# Designing a minibinder for acyl carrier protein from Listeria booriae

Target, acyl carrier protein: MKNNIDNIIIKAIEKVTRNYNVLELNEDDTLEAFGIKSILLFSFITELESSLNIEFNPIDISPLNFESISAVRLLIKKYVTSI

Starting binder: SEMEKTLKLLSPKDIDYILRRPLEVIEAWREILMEMMEELEEELGDEELEKLKKKKKYIKDFLDEVIEVYDAAKKYRKKKKKKKGGEEDEN

The two are predicted to dock like this:
């Protein structure tokens, strides 16, 4: 079910921002709109890596890949082929 | 500062991670910036050159933020060591 990736993203956002009322993800939402920038961006990346049991290639840690929810979703799909 | 406030909320494990990953990101992107500099040495048209300058600025601004994160974490960790470790237990 495609919601598995979205659920992982939601839980990462909630844990990093400590805002547990994230009910939905809109494709054009930016991570900055959730308050995820600077140091919290790296905390968000760490949480994704832990939840997915992966380590992103440093070249994939880029402004384009972490600009929006849709970009993050595509990056995750690159690393998890069975979803 | 806002960065200092955020750093105080992080665990030591999170701080260790932030001291590693930003450096890896910076090193990886250094190679891409060198390739972009080679493209600027080519005789590009005005539109292509302007487009490349915007791309370079976008990447540079990102790397500047990554460096700030690393530097803030490094300074924060150094301050914590000075407060705790005036003297280690040698026995």

All structures here are computed, as is every judgment of whether an edit strengthens, weakens or preserves binding; nothing is measured.

## Binder helix 2 and its neighbors

The first design carries Asp14Lys in binder helix 2, where the aspartate has no consistent contact with the target. The edited sequence is predicted to bind more tightly than the starting binder. Lys14 lies against target Ser43, Thr46 and Glu47, hydrogen-bonding to Ser43 and forming a salt bridge with Glu47. A long, positive side chain probably suits this spot because it reaches a carboxylate that aspartate would repel. This design becomes the parent, the best so far, on which further edits are made.

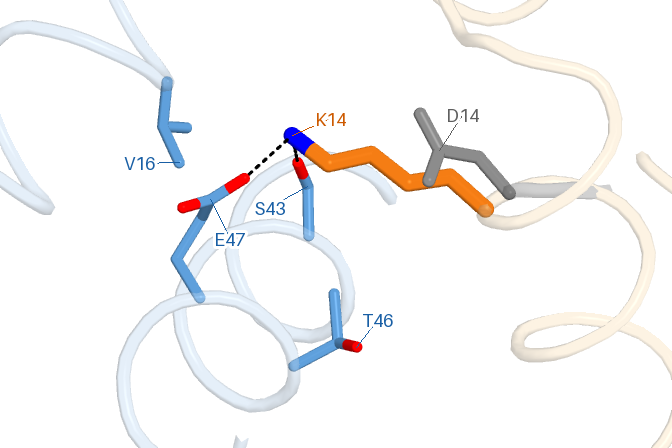
Asp14Lys near target Ser43, Thr46 and Glu47, with the old side chain gray, the new one orange and target residues blue. Here and below, any dashes link polar atoms that lie close in one sampled model; the description keeps to bonds found in a majority of the models.

The next design combines Ile18Lys, Ala28Arg, Ile32Asp and Phe62Leu. In the parent, Ile18 touches target Phe42, Ala28 meets Pro58 and Ile59, Ile32 meets Ile59, and Phe62 covers Ile61, Ser62 and Pro63. With these edits, predicted affinity is much lower. No reliable complex emerges. Placing charges against nonpolar surface is a plausible cause, although no single edit can be blamed.

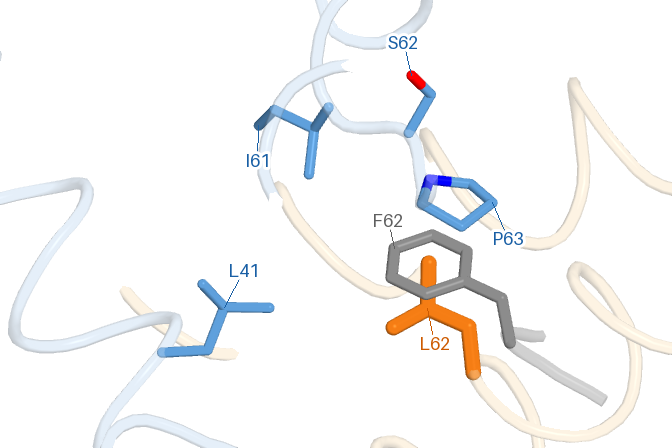
Phe62Leu, overlaid on the parent's pose, with target Leu41, Ile61, Ser62 and Pro63.

Met3Tyr, Lys14Phe, Val25Lys and Phe62Glu come next. They replace the binder's methionine at target Ile39, its lysine at Glu47, its valine at Phe42 and Ile61, and its phenylalanine at Pro63. The computed comparison places this design far below the parent. Its position on the target is uncertain, but giving up a salt bridge while charging hydrophobic positions could explain the fall.

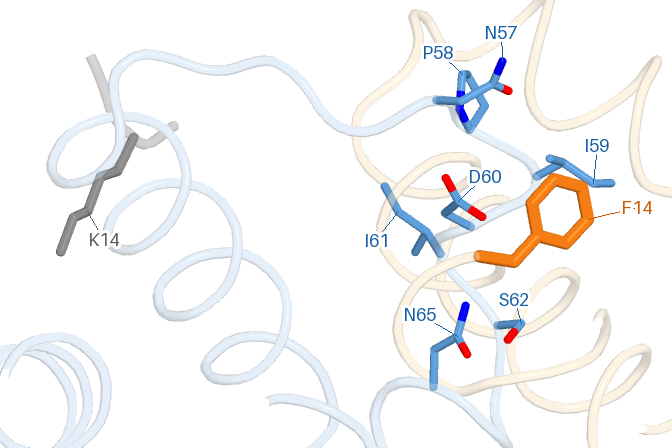
Lys14Phe, overlaid on the parent's pose, with target residues Asn57 through Ser62 and Asn65.

Another design makes Met3Phe, Leu7Ala, Ile18Arg and Val69Met. Binder Met3, Leu7 and Val69 all meet target Ile39, Val69 also touches Ser38, and Ile18 rests against Phe42. The result is expected to be a much looser binder than the parent. The binding geometry is again unresolved; reshaping the cover over Ile39 or putting a charge beside Phe42 may be responsible.

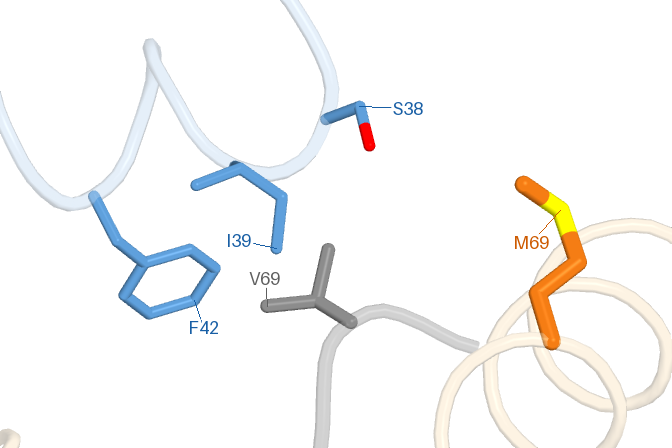
Val69Met, overlaid on the parent's pose, with target Ser38, Ile39 and Phe42.

## The surface around target Pro58 and Ile61

Ala28Leu alone changes the binder residue that sits against target Pro58 and Ile59. The sequence containing it is predicted to bind far more loosely. No dependable arrangement of the two proteins is found. Since leucine is also nonpolar, size is the likely problem: the helix may approach too closely here to admit much more than a methyl group.

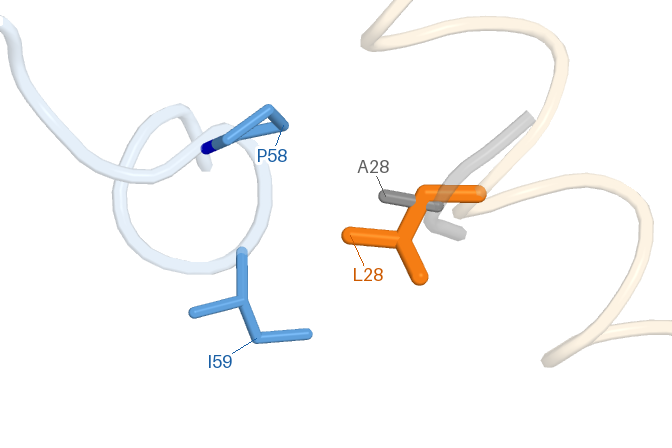
Ala28Leu beside target Pro58 and Ile59.

Glu24Asp, Val25Ile, Ala28Gly and Ile32Val make modest changes along the same binder face, which touches target Phe42, Pro58, Ile59 and Ile61. Once they are in the sequence, computed affinity drops sharply. Asp24 and Ile25 keep their partners, but Gly28 and Val32 only graze Ile59. Binder Tyr17 also loses Thr46, and Arg21 loses Phe42. Trimming side chains may leave this hydrophobic patch poorly covered, and glycine can weaken a helix.

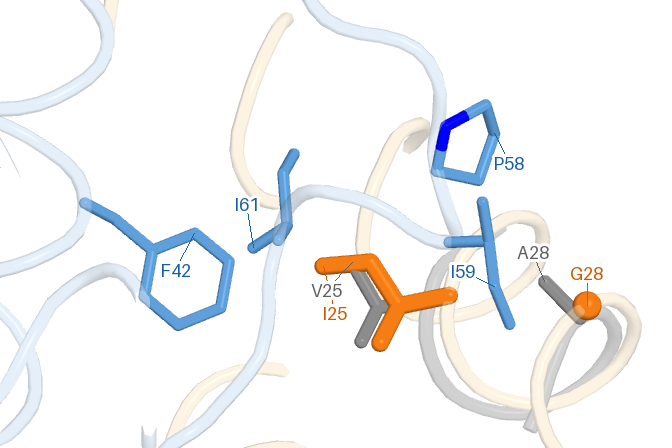
Val25Ile and Ala28Gly with target Phe42, Pro58, Ile59 and Ile61.

Arg21Leu is paired with Lys75Asn. Binder Arg21 lies against target Phe42 and Glu55, forms a salt bridge with Glu49 and hydrogen-bonds to the Phe56 backbone, whereas Lys75 has no regular partner. Prediction puts the pair well below the parent. Leu21 finds nonpolar contacts with Phe42, Pro58 and Ile61 but cannot replace arginine's polar bonds, and binder Lys14 loses its hydrogen bond to Ser43. As Asn75 stays clear of the target, removing the arginine is the likelier cause.

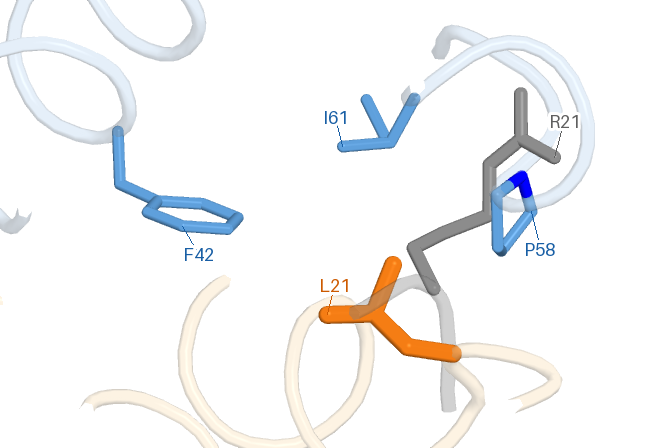
Arg21Leu, with the parent overlaid on the new pose, near target Phe42, Pro58 and Ile61.

Arg21Leu is next combined with Trp29His. Binder Trp29 touches target Ile59 and Ser62 and hydrogen-bonds to the Ile61 backbone. This design is modelled as a far looser binder than the parent. It has no trustworthy placement on the target. The shared edit again points toward Arg21, leaving the effect of histidine open. The parent still carries only Asp14Lys.

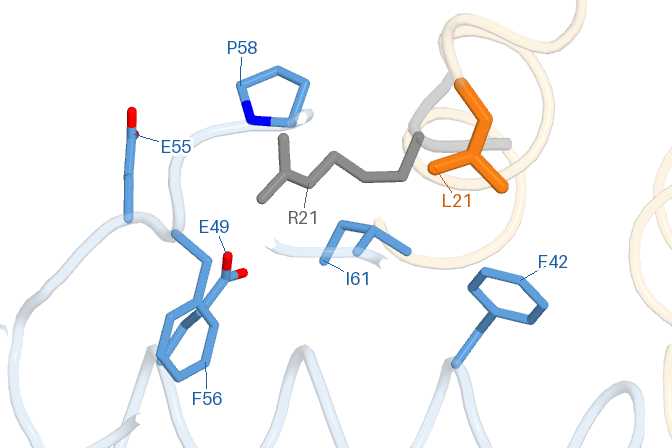
Arg21Leu with target Phe42, Glu49, Glu55, Phe56, Pro58 and Ile61.

## Binder helix 1 and the target's acidic edge

The following design contains Glu2Gln, Met3Asp, Thr6Asp and Met34Ala. Binder Met3 touches target Ile39, Thr6 touches Ile39 and Leu40, and Glu2 and Met34 make no lasting contact. This sequence is predicted to bind more tightly. Both aspartates keep the old partners, and binder Val69 gains contact with Phe42. These contacts do not clearly explain the gain, though acidic residues near a helix's N-terminus often stabilize it. All four edits pass into the new parent.

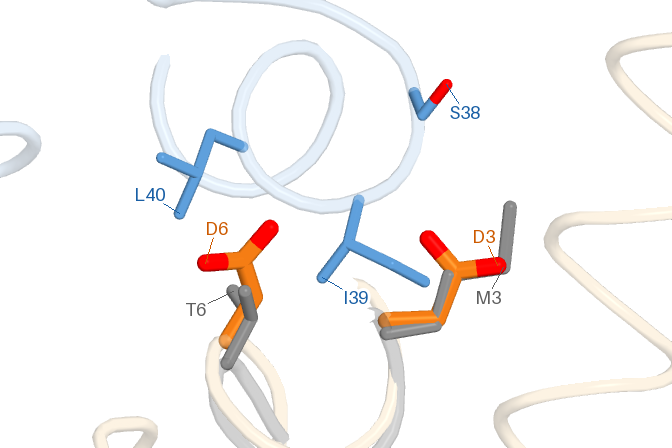
Thr6Asp and Met3Asp near target Ser38, Ile39 and Leu40.

Tyr17Lys replaces a binder ring that lies against target Phe42, Thr46 and Glu49 and hydrogen-bonds to Glu49. With lysine in place, affinity is expected to be lower. Lys17 keeps Thr46 and forms a salt bridge with Glu49, but misses Phe42, while the contacts of binder Lys14 rearrange. The new charge pair apparently cannot repay the loss of tyrosine's broad ring and hydroxyl.

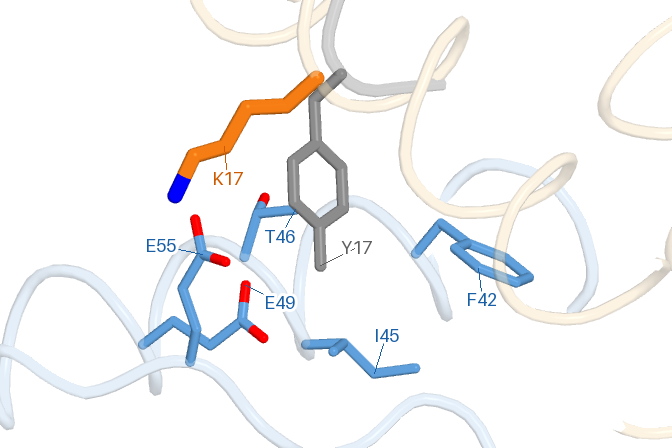
Tyr17Lys with target Phe42, Thr46, Glu49 and Glu55.

Glu24Asp, now on its own, shortens the binder side chain that touches target Pro58. The calculation places it below the parent. Asp24 still meets Pro58, so the contacts offer no explanation. Aspartate's weaker preference for helices is one possibility.

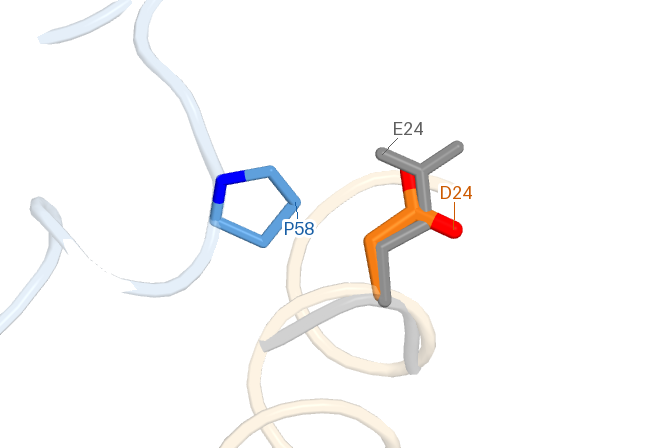
Glu24Asp beside target Pro58.

Tyr17Phe and Arg20Gln remove, respectively, the binder hydroxyl that bonds to target Glu49 and the charge that pairs with Glu55. The resulting binder is predicted to be much looser than the parent. Phe17 only brushes Thr46, Gln20 finds no stable partner, and binder Lys14 and Arg21 lose some packing. Polar bonds to these glutamates probably help seat helix 2, though the two edits cannot be separated.

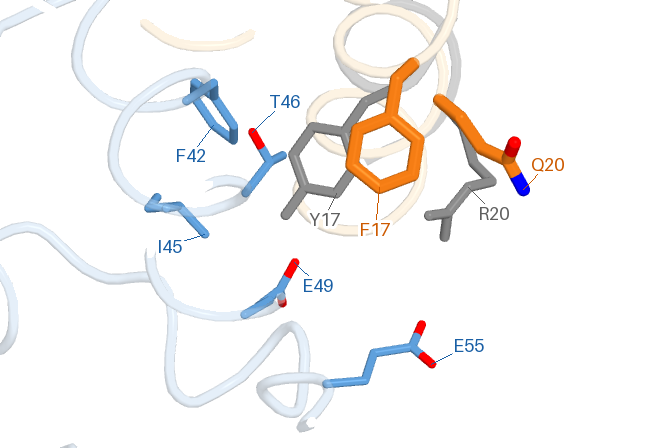
Tyr17Phe and Arg20Gln near target Phe42, Thr46, Glu49 and Glu55.

In helix 1, Asp6Glu and Leu9Asn alter a binder residue touching target Ile39 and Leu40 and another making a backbone hydrogen bond with target Arg18. The sequence is predicted to bind about as tightly as the parent. Glu6 retains only Leu40, and Asn9 has just a glancing contact with Arg18. This margin of the interface seems tolerant, and the parent is retained.

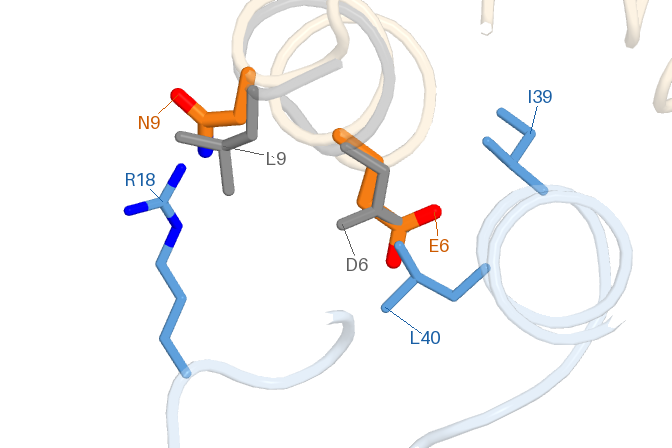
Asp6Glu and Leu9Asn with target Arg18, Ile39 and Leu40.

Tyr17Arg, Arg20Gly, Glu24Gln and Phe62Gln change the binder residues that meet target Glu49, Glu55, Pro58 and Pro63, respectively. Once these edits are made, predicted affinity is far lower. The complex cannot be modelled with confidence. Losing aromatic surface and a salt bridge together, with glycine added to a helix, may be more than the interface can absorb.

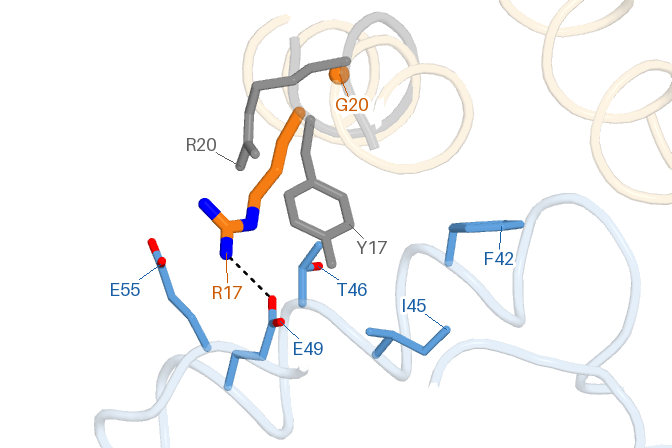
Tyr17Arg and Arg20Gly with target Phe42, Thr46, Glu49 and Glu55.

## Around target Phe42, Ser43 and the Ile61 backbone

Pro22Ala is combined with Trp29His. Binder Pro22 touches target Phe42, while Trp29 lies against Ile59 and Ser62 and bonds to the Ile61 backbone. The computed comparison places this design above the parent. Ala22 keeps Phe42, and His29 keeps the hydrogen bond despite losing tryptophan's packing. Binder Ile18 gains Ser43, and Lys14 trades some contacts for hydrogen bonds to Thr46 and the Ser43 backbone.

Removing proline may regularize helix 2, although neither edit is isolated. Histidine is evidently acceptable here, which strengthens the case against Arg21Leu in the earlier pairing. Both edits are carried into the new parent.

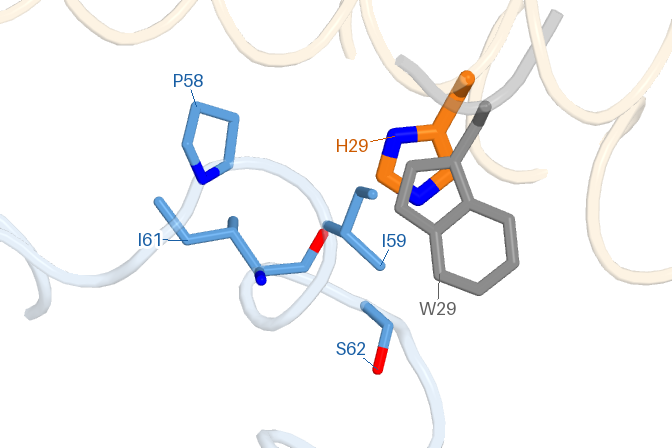
Trp29His with target Pro58, Ile59, Ile61 and Ser62.

Ile18Tyr and His29Met replace the binder's isoleucine at target Phe42 and Ser43 and its hydrogen-bond donor to Ile61. The design is expected to be a much looser binder than the parent. Tyr18 reaches Ile39 and hydrogen-bonds to Ser43, but binder Lys14 loses Ser43 and Thr46. Met29 touches Ser62 without bonding to Ile61. The larger ring may displace Lys14, and the missing backbone bond may add to the cost.

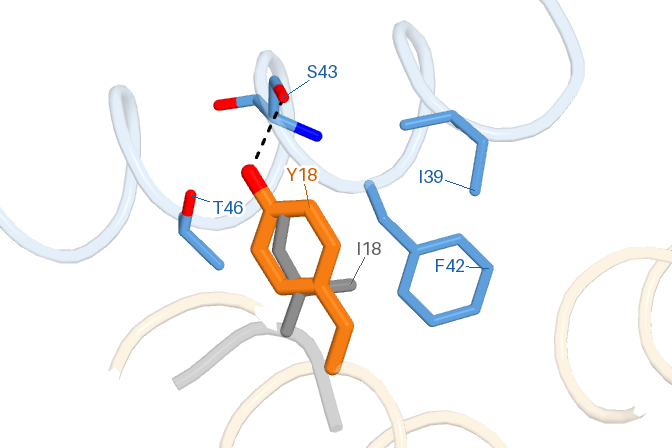
Ile18Tyr with target Ile39, Phe42, Ser43 and Thr46.

Leu7Asp, Leu9Ala, Lys14Leu and Val25Phe are made together. Binder Leu7 touches target Ile39, Leu9 skims Arg18, Lys14 bonds to Ser43, Thr46 and Glu47, and Val25 meets Phe42, Pro58 and Ile61. This sequence is predicted to bind far more loosely. Asp7 leaves the target, Ala9 lightly meets Ile39 and Leu40, Leu14 touches only Phe42, and Phe25 keeps valine's partners. Nonpolar contacts gained elsewhere seem unable to offset the loss of lysine's bonds and the disturbance around Ile39.

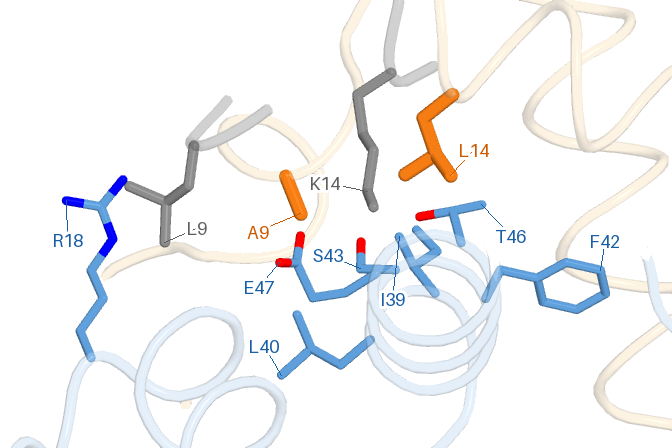
Lys14Leu and Leu9Ala with target Arg18, Ile39, Leu40, Phe42, Ser43, Thr46 and Glu47.

Another design combines Leu9Gln, Glu24Val, His29Arg and Val66Asn. Binder Leu9 skims target Arg18, Glu24 touches Pro58 close to the like-charged Glu55, His29 bonds to Ile61, and Val66 meets Phe42. With these edits, computed affinity is lower. Gln9 hydrogen-bonds to Arg18, Arg29 bonds to the Ile59 and Ile61 backbones, and Val24 keeps Pro58, though binder Ala28 loses it. Polar Asn66 against Phe42, or valine's modest helix preference, may outweigh the added bonds. The parent stays.

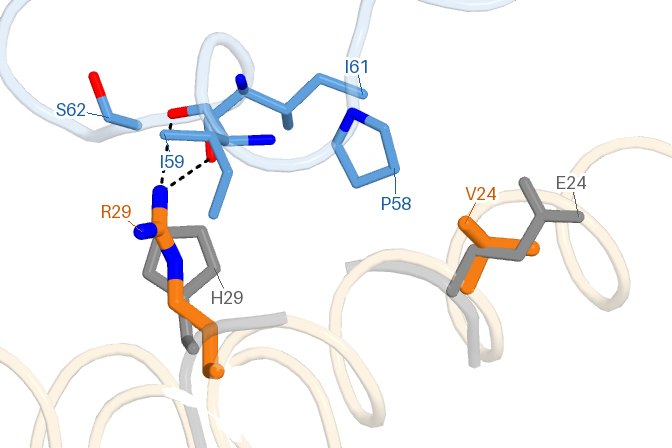
His29Arg and Glu24Val near target Pro58, Ile59, Ile61 and Ser62.

## What the target asks of a binder

The best design overall carries Glu2Gln, Met3Asp, Thr6Asp, Asp14Lys, Pro22Ala, Trp29His and Met34Ala. Its interface is modelled with confidence, and it is predicted to bind far more tightly than the starting binder.

Final sequence: SQDEKDLKLLSPKKIDYILRRALEVIEAHREILAEMMEELEEELGDEELEKLKKKKKYIKDFLDEVIEVYDAAKKYRKKKKKKKGGEEDEN

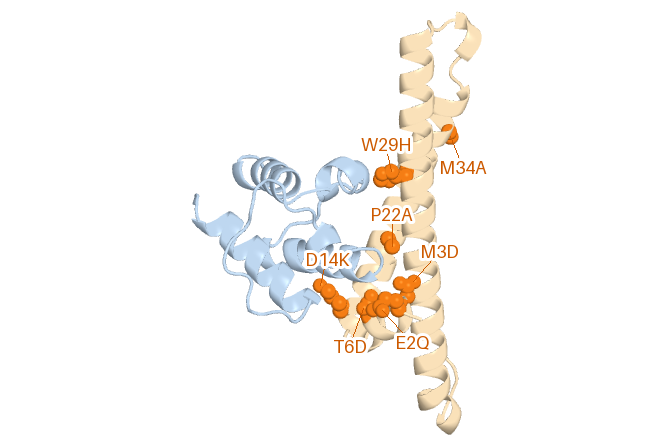
The final complex, with the target pale blue, the binder pale orange and side chains that differ from the start as orange spheres.

The predictions favor a closely fitted nonpolar center. Binder Ile18, Ala22, Val25, Val66 and Val69 surround target Phe42, while Leu7 and Val69 meet Ile39. Binder Ala28 and Ile32 cover Pro58 and Ile59, and Tyr58 and Phe62 lie against Pro63. Most of these assignments rest on modelled contacts and grouped edits, but the preference for alanine over leucine at position 28 is seen in isolation.

Around that center, the predictions favor long, positive side chains facing the target's glutamates: binder Lys14 for Glu47, Arg20 for Glu55, and Arg21 for Glu49 and Glu55. They also favor tyrosine at binder position 17, glutamate over aspartate at 24, and probably a donor such as histidine at 29 for the Ile61 backbone. Binder positions 3, 6 and 9 appear more forgiving.

The changes to avoid, by these predictions, are charges in the nonpolar center, extra bulk at binder position 28, thinner cover over target Ile59, and hydrophobic replacements for binder Lys14 or Arg21. An added hydrogen bond or salt bridge seems worthwhile only when the surrounding fit survives.